Q: A phenylalanine on a target helix meets a tryptophan from an 89-residue minibinder, at a site rich in acidic side chains. The target is a DUF6985 domain-containing protein from Bacillota.

Target sequence: MKMINDDLFGKLEYKNNFWRGKTTIRMFESKKEIRLSVDAHEDADFSKIQKEAFQNFIDNMEDIINEAEKQVYEYYEDNYEEYRDMLGNKLEADNFAPKIETIPELKKLVKPTELIVRRVRKNGKRRLGLICDVSWDIEDGLGIKIENEIVEEVGYQDIVL

Starting binder: GVSPELLARHETSRQRIKALFRQAWAIGDPALSPEQLEELIDSLRTTARLNRRVAAGRGVDPGDRHAYRRSANAFEFSAEYYADILAAQ

Modelled complex:
């Protein structure tokens, strides 16, 4: 297995077409070590824009994560009744897709797992994806699309893959 | 279209993922044993393969085909995540 120690991303192992490492975020009042995946070739051809995306995220993490939390809350409030219907019975719906009143209540429902530093496209945007496991949808998960330090979309995890 | 046997296998695999996740959710940290993690990884990979077989089915609507493929990619990505967790134990 190929491994490097990058000045910005830290220790990385090339696996399954990603450079894999670890990073720490604070989300829903919890500090979590999550997987870092940098989408690049085996020669570690990280672009300047990819490096800027990660650096800017670290430098602005509180503001970006706070906005992500608000948008995840809005996403959940808009969709949880549909998720309850898909769960099929009241006991499961109350356990895994409960009605909530506040953003902090998402802590028990949302578990961040991975930050992806995505490849640069022709528009030159700094592109990240934050992936979470969520209690209400174990199959499609949750993806938070972040471009130029702006939370652009919350949806299934595949929106950032 | 898609055979009843394929759909049944797909549903069984999905239900196993669901059961393992619910177990892990109750505790908040990795609650799954290495054996349970192996089973979760296998179920995620199996479900991804079955998604791709459903997507390849004759007469499947193009929108559904895309959705099944997208979910297959997500299942495989999740399997890789849990494989890394298992390897770290």
């Amino acid at each position: 297995m190929k491994m490097i120690n990058d000045d910005l991303f830290g220790k990385l192992e090339y696996k399954n077409n990603f450079w894999r490492g670890k990073t720490t975020i604070r989300m829903f009042e919890s500090k979590k070590e999550i997987r870092l995946s940098v989408d690049a070739h085996e020669d570690a051809d990280f672009s300047k824009i990819q490096k800027e995306a990660f650096q800017n995220f670290i430098d602005n993490m509180e503001d970006i994560i706070n906005e992500a939390e608000k948008q995840v809350y809005e996403y959940y409030e808009d969709n949880y009744e549909e998720y309850r219907d898909m769960l099929g019975n009241k006991l499961e719906a109350d356990n895994f897709a409960p009605k909530i009143e506040t953003i902090p209540e998402l802590k028990k429902l949302v578990k961040p797992t991975e930050l992806i530093v995505r490849r640069v496209r022709k528009n030159g945007k700094r592109r990240l994806g934050l992936i979470c496991d969520v209690s209400w949808d174990i199959e499609d998960g949750l993806g938070i699309k972040i471009e130029n330090e702006i939370v652009e979309e919350v949806g299934y995890q595949d929106i950032v893959l | 279209g898609v055979s009843p046997e394929l759909l049944a296998r797909h549903e069984t695999s999905r239900q196993r993922i669901k059961a393992l996740f619910r177990q892990a959710w109750a505790i908040g940290d990795p609650a799954l044993s290495p054996e349970q993690l192996e089973e979760l990884i296998d179920s995620l990979r199996t479900t991804a393969r079955l998604n791709r077989r459903v997507a390849a089915g004759r007469g499947v609507d193009p929108g559904d085909r895309h959705a099944y493929r997208r979910s297959a990619n997500a299942f495989e990505f999740s399997a890789e995540y849990y494989a890394d967790i298992l390897a770290a134990q």

How should I read the comparisons?

A: All structures and outcomes here are computed by a structural model, so they are plausible but unverified. Each design is compared with the template, the best binder so far. Mutations are always in the binder, and target residues are labelled as such.

Q: I17, on helix 1, rests against target I138. Is I17N likely to reinforce the interaction?

A: Yes, it is predicted to, and this becomes the template. N17 only grazes target I138. Elsewhere, binder R70 reaches target Y156, binder S71 hydrogen-bonds to the backbone of target E139, and binder S78 replaces binder Y82 as a partner of target D133. The benefit may come indirectly, from helix 3 settling differently.

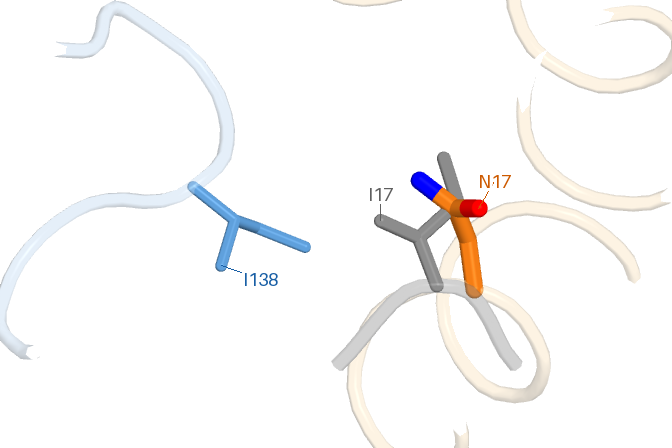
I17N beside target I138, with the old side chain gray, the new one orange and target residues blue. These views use one predicted model apiece and draw its polar contacts as dashes; the text counts only contacts that most of the models share.

Q: F75, on helix 3, lies against target E139. Would you call F75Y a stronger or weaker binder?

A: Neither; predicted binding is comparable, so the template stays. Y75 keeps the same contact, and its added hydroxyl appears to find no useful partner.

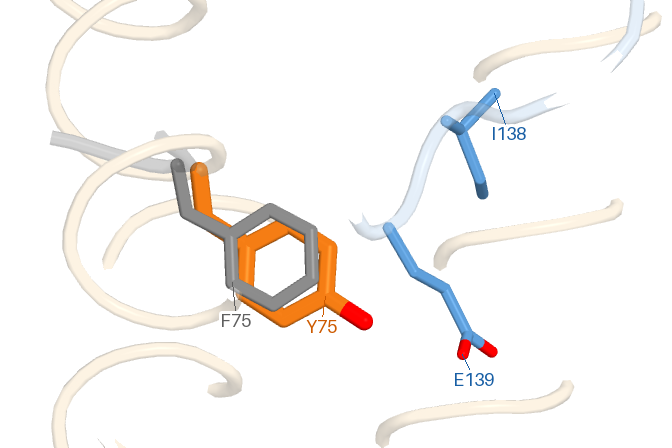
F75Y with target I138 and E139.

Q: Y82, on helix 3, now hydrogen-bonds to target K111. Y82E: good idea or bad idea for binding?

A: Bad idea; predicted binding drops sharply. E82 puts a negative charge near target D133, which loses its contacts with binder F21 and S78. Repulsion probably adds to the cost of removing the aromatic ring.

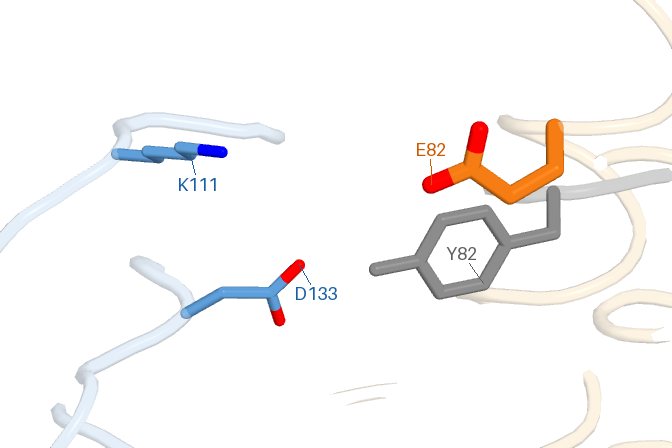
Y82E with target K111 and D133.

Q: W25, on helix 1, nestles among target F96, L109, K111, D133, V134 and S135 and hydrogen-bonds to the backbone of target K108. Y81, on helix 3, touches target K111 and T113. With W25Q+Y81W, does the binder hold on any differently?

A: Yes, it is predicted to lose much of its hold. It cannot be placed reliably on the target, so there are no new contacts to describe. Losing the broad tryptophan ring at 25 is a plausible cause, though this pair cannot separate that from added bulk at 81.

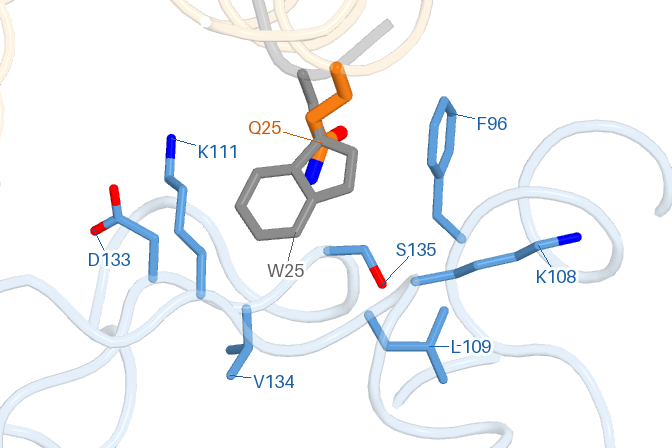
W25Q with target F96, K108, L109, K111 and D133 to S135.

Q: R22, on helix 1, forms a salt bridge with target E92 and leans on target F96, while binder Y81 still touches target K111 and T113. Up, down or flat: binding after R22L+Y81S?

A: Up, in the prediction, and both mutations join the template. L22 keeps the contact with target F96, and S81 the one with target T113. Binder K18 now pairs with target E92 and hydrogen-bonds to the backbone of target L87. Leucine may suit the aromatic neighbor while lysine takes over the salt bridge, but neither mutation can be credited alone.

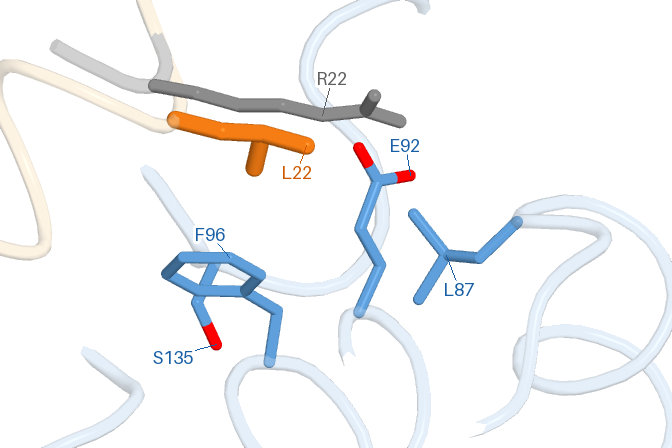
R22L with target L87, E92, F96 and S135.

Q: R70, on helix 3, lies along target Y156 and D158 and forms a salt bridge with target D140. Tell me what R70S does to affinity.

A: It lowers the predicted affinity. S70 merely brushes target Q157, D158 and L161. Serine probably lacks both the reach and the charge for this acidic patch.

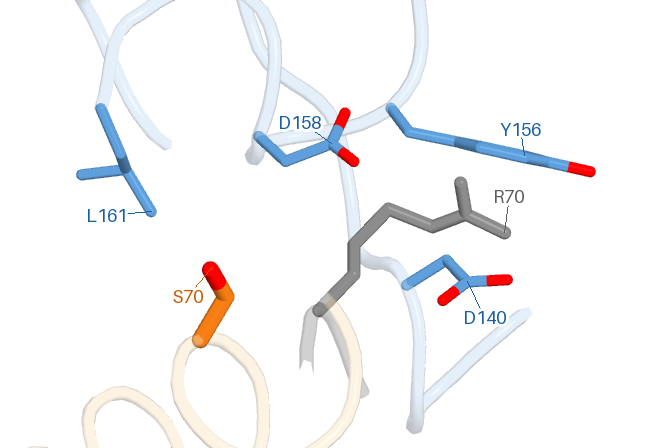
R70S with target D140, Y156, D158 and L161.

Q: D29, in a binder loop, makes a salt bridge with target K111. Is the interaction likely to be reinforced by D29S?

A: No, it is predicted to be badly undermined. S29 has no lasting target contact, and binder W25 loses its hydrogen bond to the backbone of target K108. The charge pair may help seat the nearby tryptophan, which touches the same target K111.

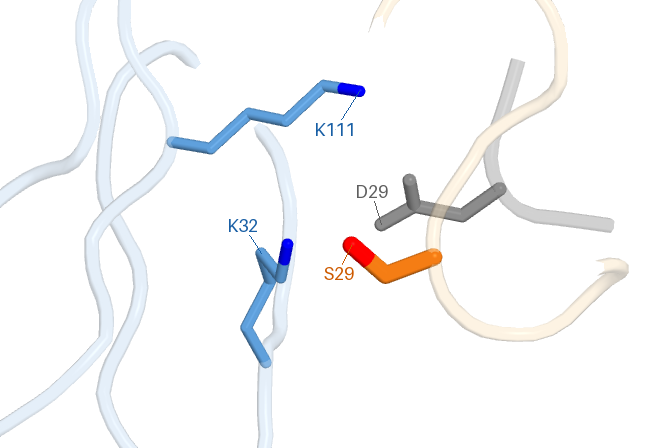
D29S with target K32 and K111.

Q: Return to binder R70, against target D140, Y156 and D158. Would R70Q make a stronger or weaker binder?

A: Much weaker, by the prediction. Q70 retains only the contact with target D158. Glutamine is longer than serine but also neutral, which suggests that the salt bridge to target D140 matters. The contacts do not explain why it costs more than serine.

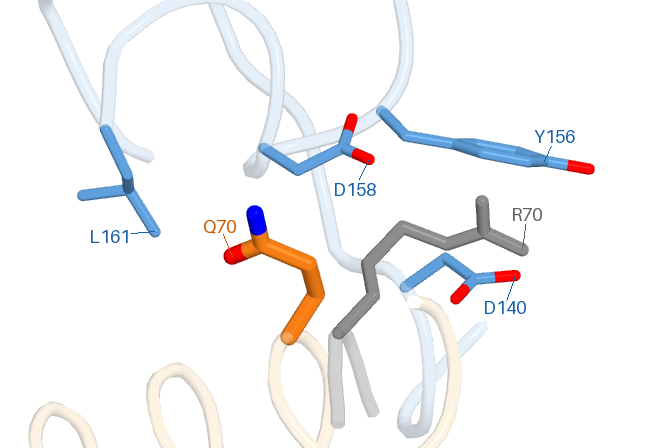
R70Q with target D140, Y156, D158 and L161.

Q: A74, on helix 3, sits against target D140. Is A74S a good or bad idea for binding?

A: A bad idea; modelled binding drops. S74 keeps that contact and even adds a hydrogen bond to target Q157. That bond may not repay the cost of stripping water from the hydroxyl, and serine also favors helices less than alanine does.

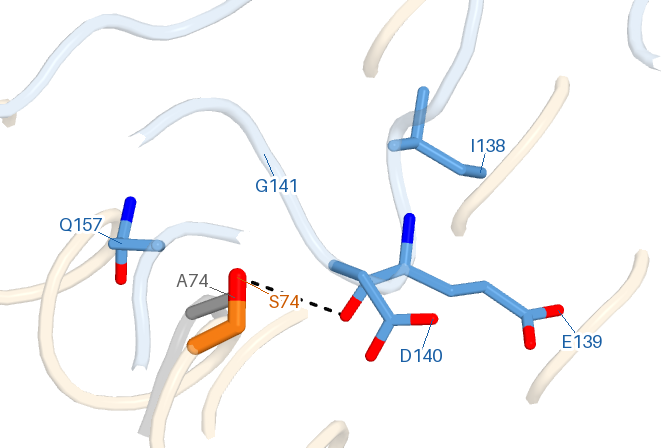
A74S with target I138 to G141 and Q157.

Q: In this template, binder F75 touches target I138 and E139. If we swap in F75R, does the hold change?

A: Yes, the binder is predicted to hold on better, and R75 enters the template. It lies along target E139 and forms a salt bridge with it. Binder S71 also trades a hydrogen bond to target D140 for one to target E139. Arginine plausibly helps by keeping nonpolar contact through its stem while complementing the acidic loop.

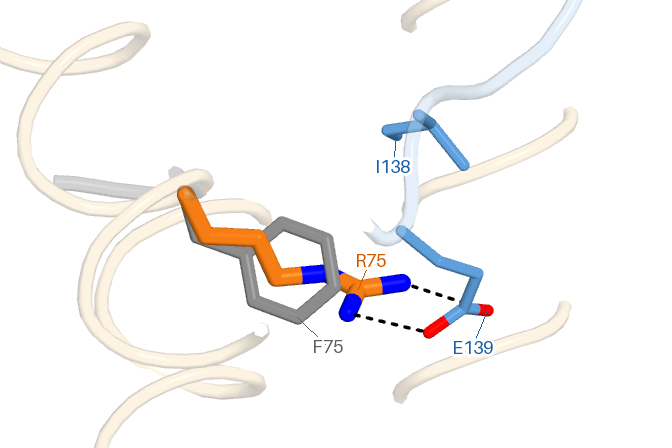
F75R with target I138 and E139.

Q: Binder L22 now contacts target E92 and F96, and binder D29 pairs with target K111. Is binding up, down or flat after L22I+D29L?

A: Far down, as computed. I22 keeps target F96 but not target E92, while L29 loses the salt bridge and only skims target D133. The lost charge fits the D29S result, although branching near the backbone at 22 could also contribute.

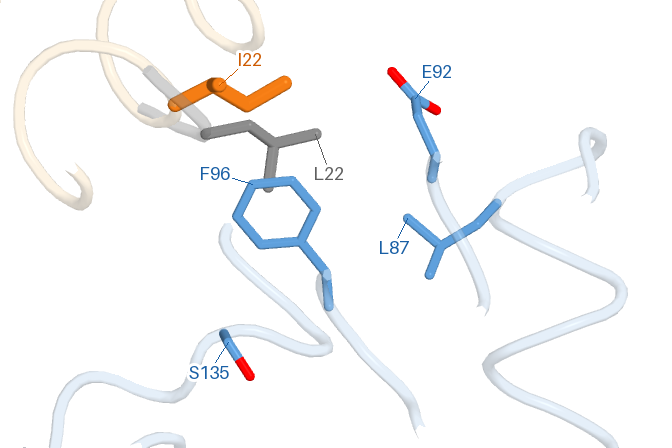
L22I with target L87, E92, F96 and S135.

Q: Binder Y82 now makes only glancing contact with target K111 and D133. Tell me what Y82E does to affinity in this template.

A: It greatly lowers the expected affinity. The binder docks differently, with E82 just grazing target E92. Such light original contacts hardly explain the loss; the tyrosine may support the binder's own shape.

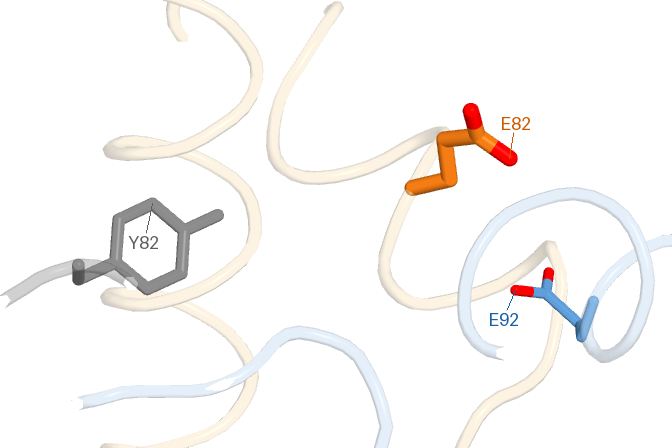
Y82E near target E92, with the old binder laid onto the new pose.

Q: Binder L22 touches target E92 and F96, and F77, on helix 3, rests on target E114 and L161. Is L22A+F77I likely to reinforce the interaction?

A: No, the prediction has it severely undermined. A22 still meets target F96, and I77 meets target I131 and L161, but binder F21 parts from target D133. Both side chains shrink, so looser packing is a reasonable inference, with each mutation's share unknown.

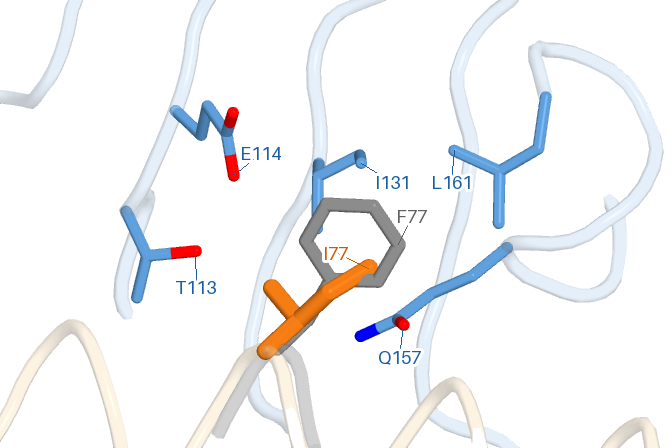
F77I with target T113, E114, I131, Q157 and L161.

Q: Binder W25 is surrounded by target F96, K108 to K111, and D133 to S135. Would W25Q alone give a stronger or weaker binder?

A: Far weaker, as modelled. Q25 finds no stable contact, and the binder shifts to another pose. This mutation is therefore damaging even without Y81W, probably because glutamine cannot fill the space of a large, flat indole ring.

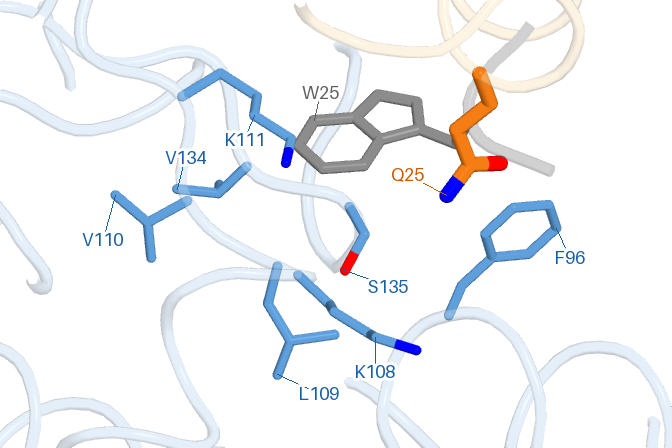
W25Q with target F96, K108 to K111, V134 and S135.

Q: Take binder Y82 again, at the fringe of target K111 and D133. Y82R: good idea or bad idea?

A: Bad idea; computed binding falls steeply. The pose changes, and R82 has no consistent partner on the target. Since either charge is costly here, repulsion from target D133 is unlikely to be the whole explanation for Y82E.

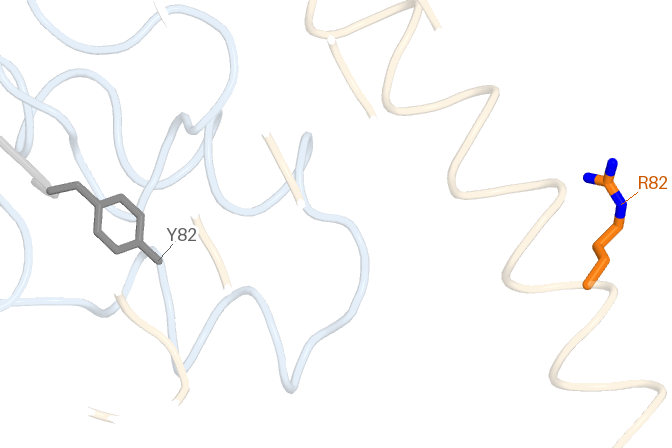
Y82R, with the old binder laid onto the new pose.

Q: Binder D29 pairs with target K111, and S78, on helix 3, hydrogen-bonds to target D133. Does the D29L+S78K variant hold on any differently?

A: Yes, it is expected to lose hold. K78 forms a salt bridge with target D133, but L29 scarcely reaches that residue and gives up the bridge to target K111. The drop is smaller than in the other designs lacking D29, so K78 may compensate partly, though its effect is not isolated.

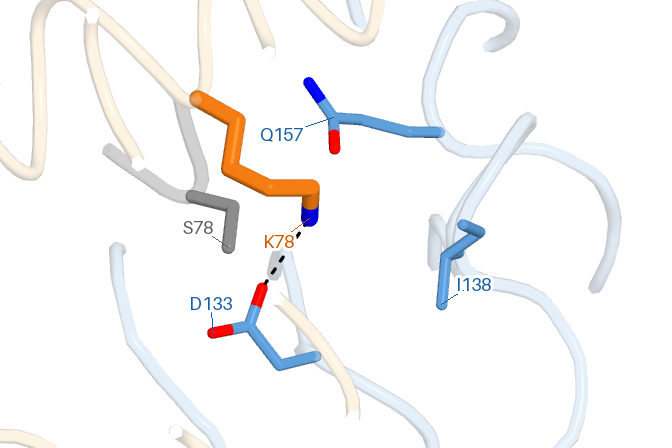
S78K with target D133, I138 and Q157.

Q: L44, on helix 2, touches target I138, and binder R75 pairs with target E139. Up, down or flat after L44I+R75I?

A: Flat, in the prediction, so the template stays. I44 has no persistent target contact, and I75 lies against target E139 without a salt bridge. That bridge seems dispensable in this combination, and the contacts leave unclear what makes up for it.

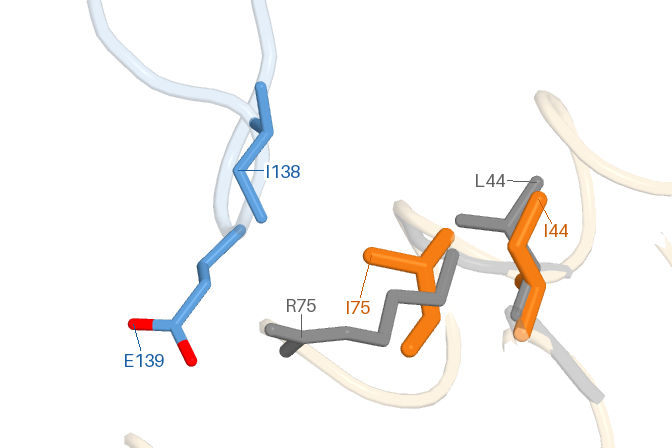
L44I+R75I with target I138 and E139.

Q: With binder Y82 still lightly touching target K111 and D133, tell me what Y82T does to affinity.

A: It lowers predicted affinity by a wide margin. T82 makes no sustained target contact, and binder F21 loses target D133. Acidic, basic and small neutral replacements all fare poorly, suggesting that the ring's bulk helps position neighboring binder residues.

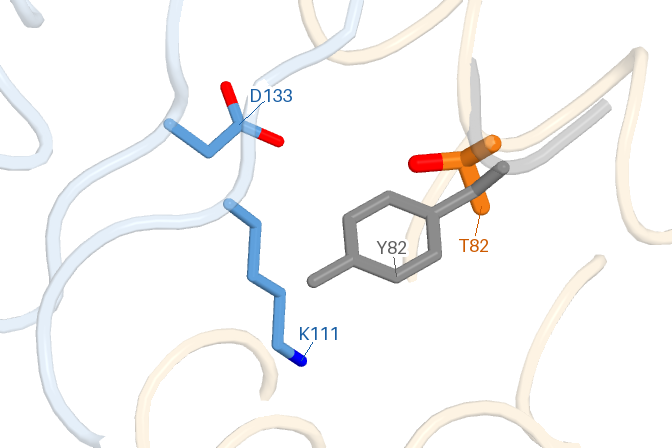
Y82T with target K111 and D133.

Q: Which design ranks best overall?

A: I17N+R22L+F75R+Y81S, which has a confidently modelled interface and is predicted to bind far better than the starting binder.

Its sequence: GVSPELLARHETSRQRNKALFLQAWAIGDPALSPEQLEELIDSLRTTARLNRRVAAGRGVDPGDRHAYRRSANAREFSAESYADILAAQ

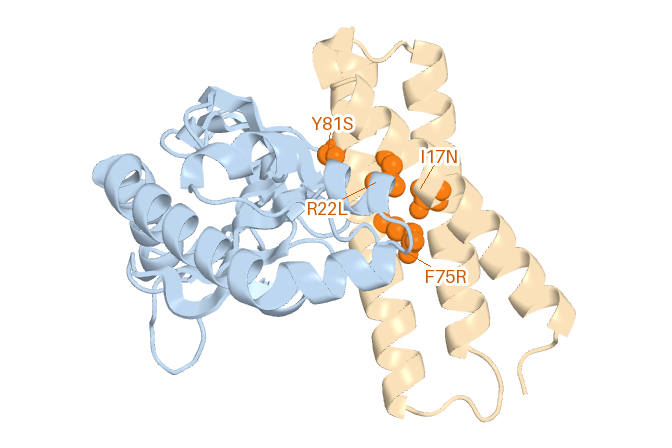
The whole final complex, with the target pale blue, the binder pale orange and the side chains that differ from the start as orange spheres.

Q: What does this target want from a binder?

A: The predictions favor a large aromatic anchor supported by well-placed charges. Binder W25 fills the site beside target F96, binder D29 pairs with target K111, and binder R70 reaches target D140. Tyrosine is favored at binder position 82 despite its slight contact.

They also favor asparagine at binder position 17, alanine at 74, and leucine at 22 together with serine at 81. Binder position 75 is more tolerant: arginine improves on phenylalanine, yet isoleucine matches it when paired with L44I.

They argue against shrinking binder L22 and F77 together, neutralizing binder D29 or R70, or trading the rings of binder W25 and Y82 for nonaromatic polar side chains. An added hydrogen bond or salt bridge is not enough by itself to raise predicted affinity.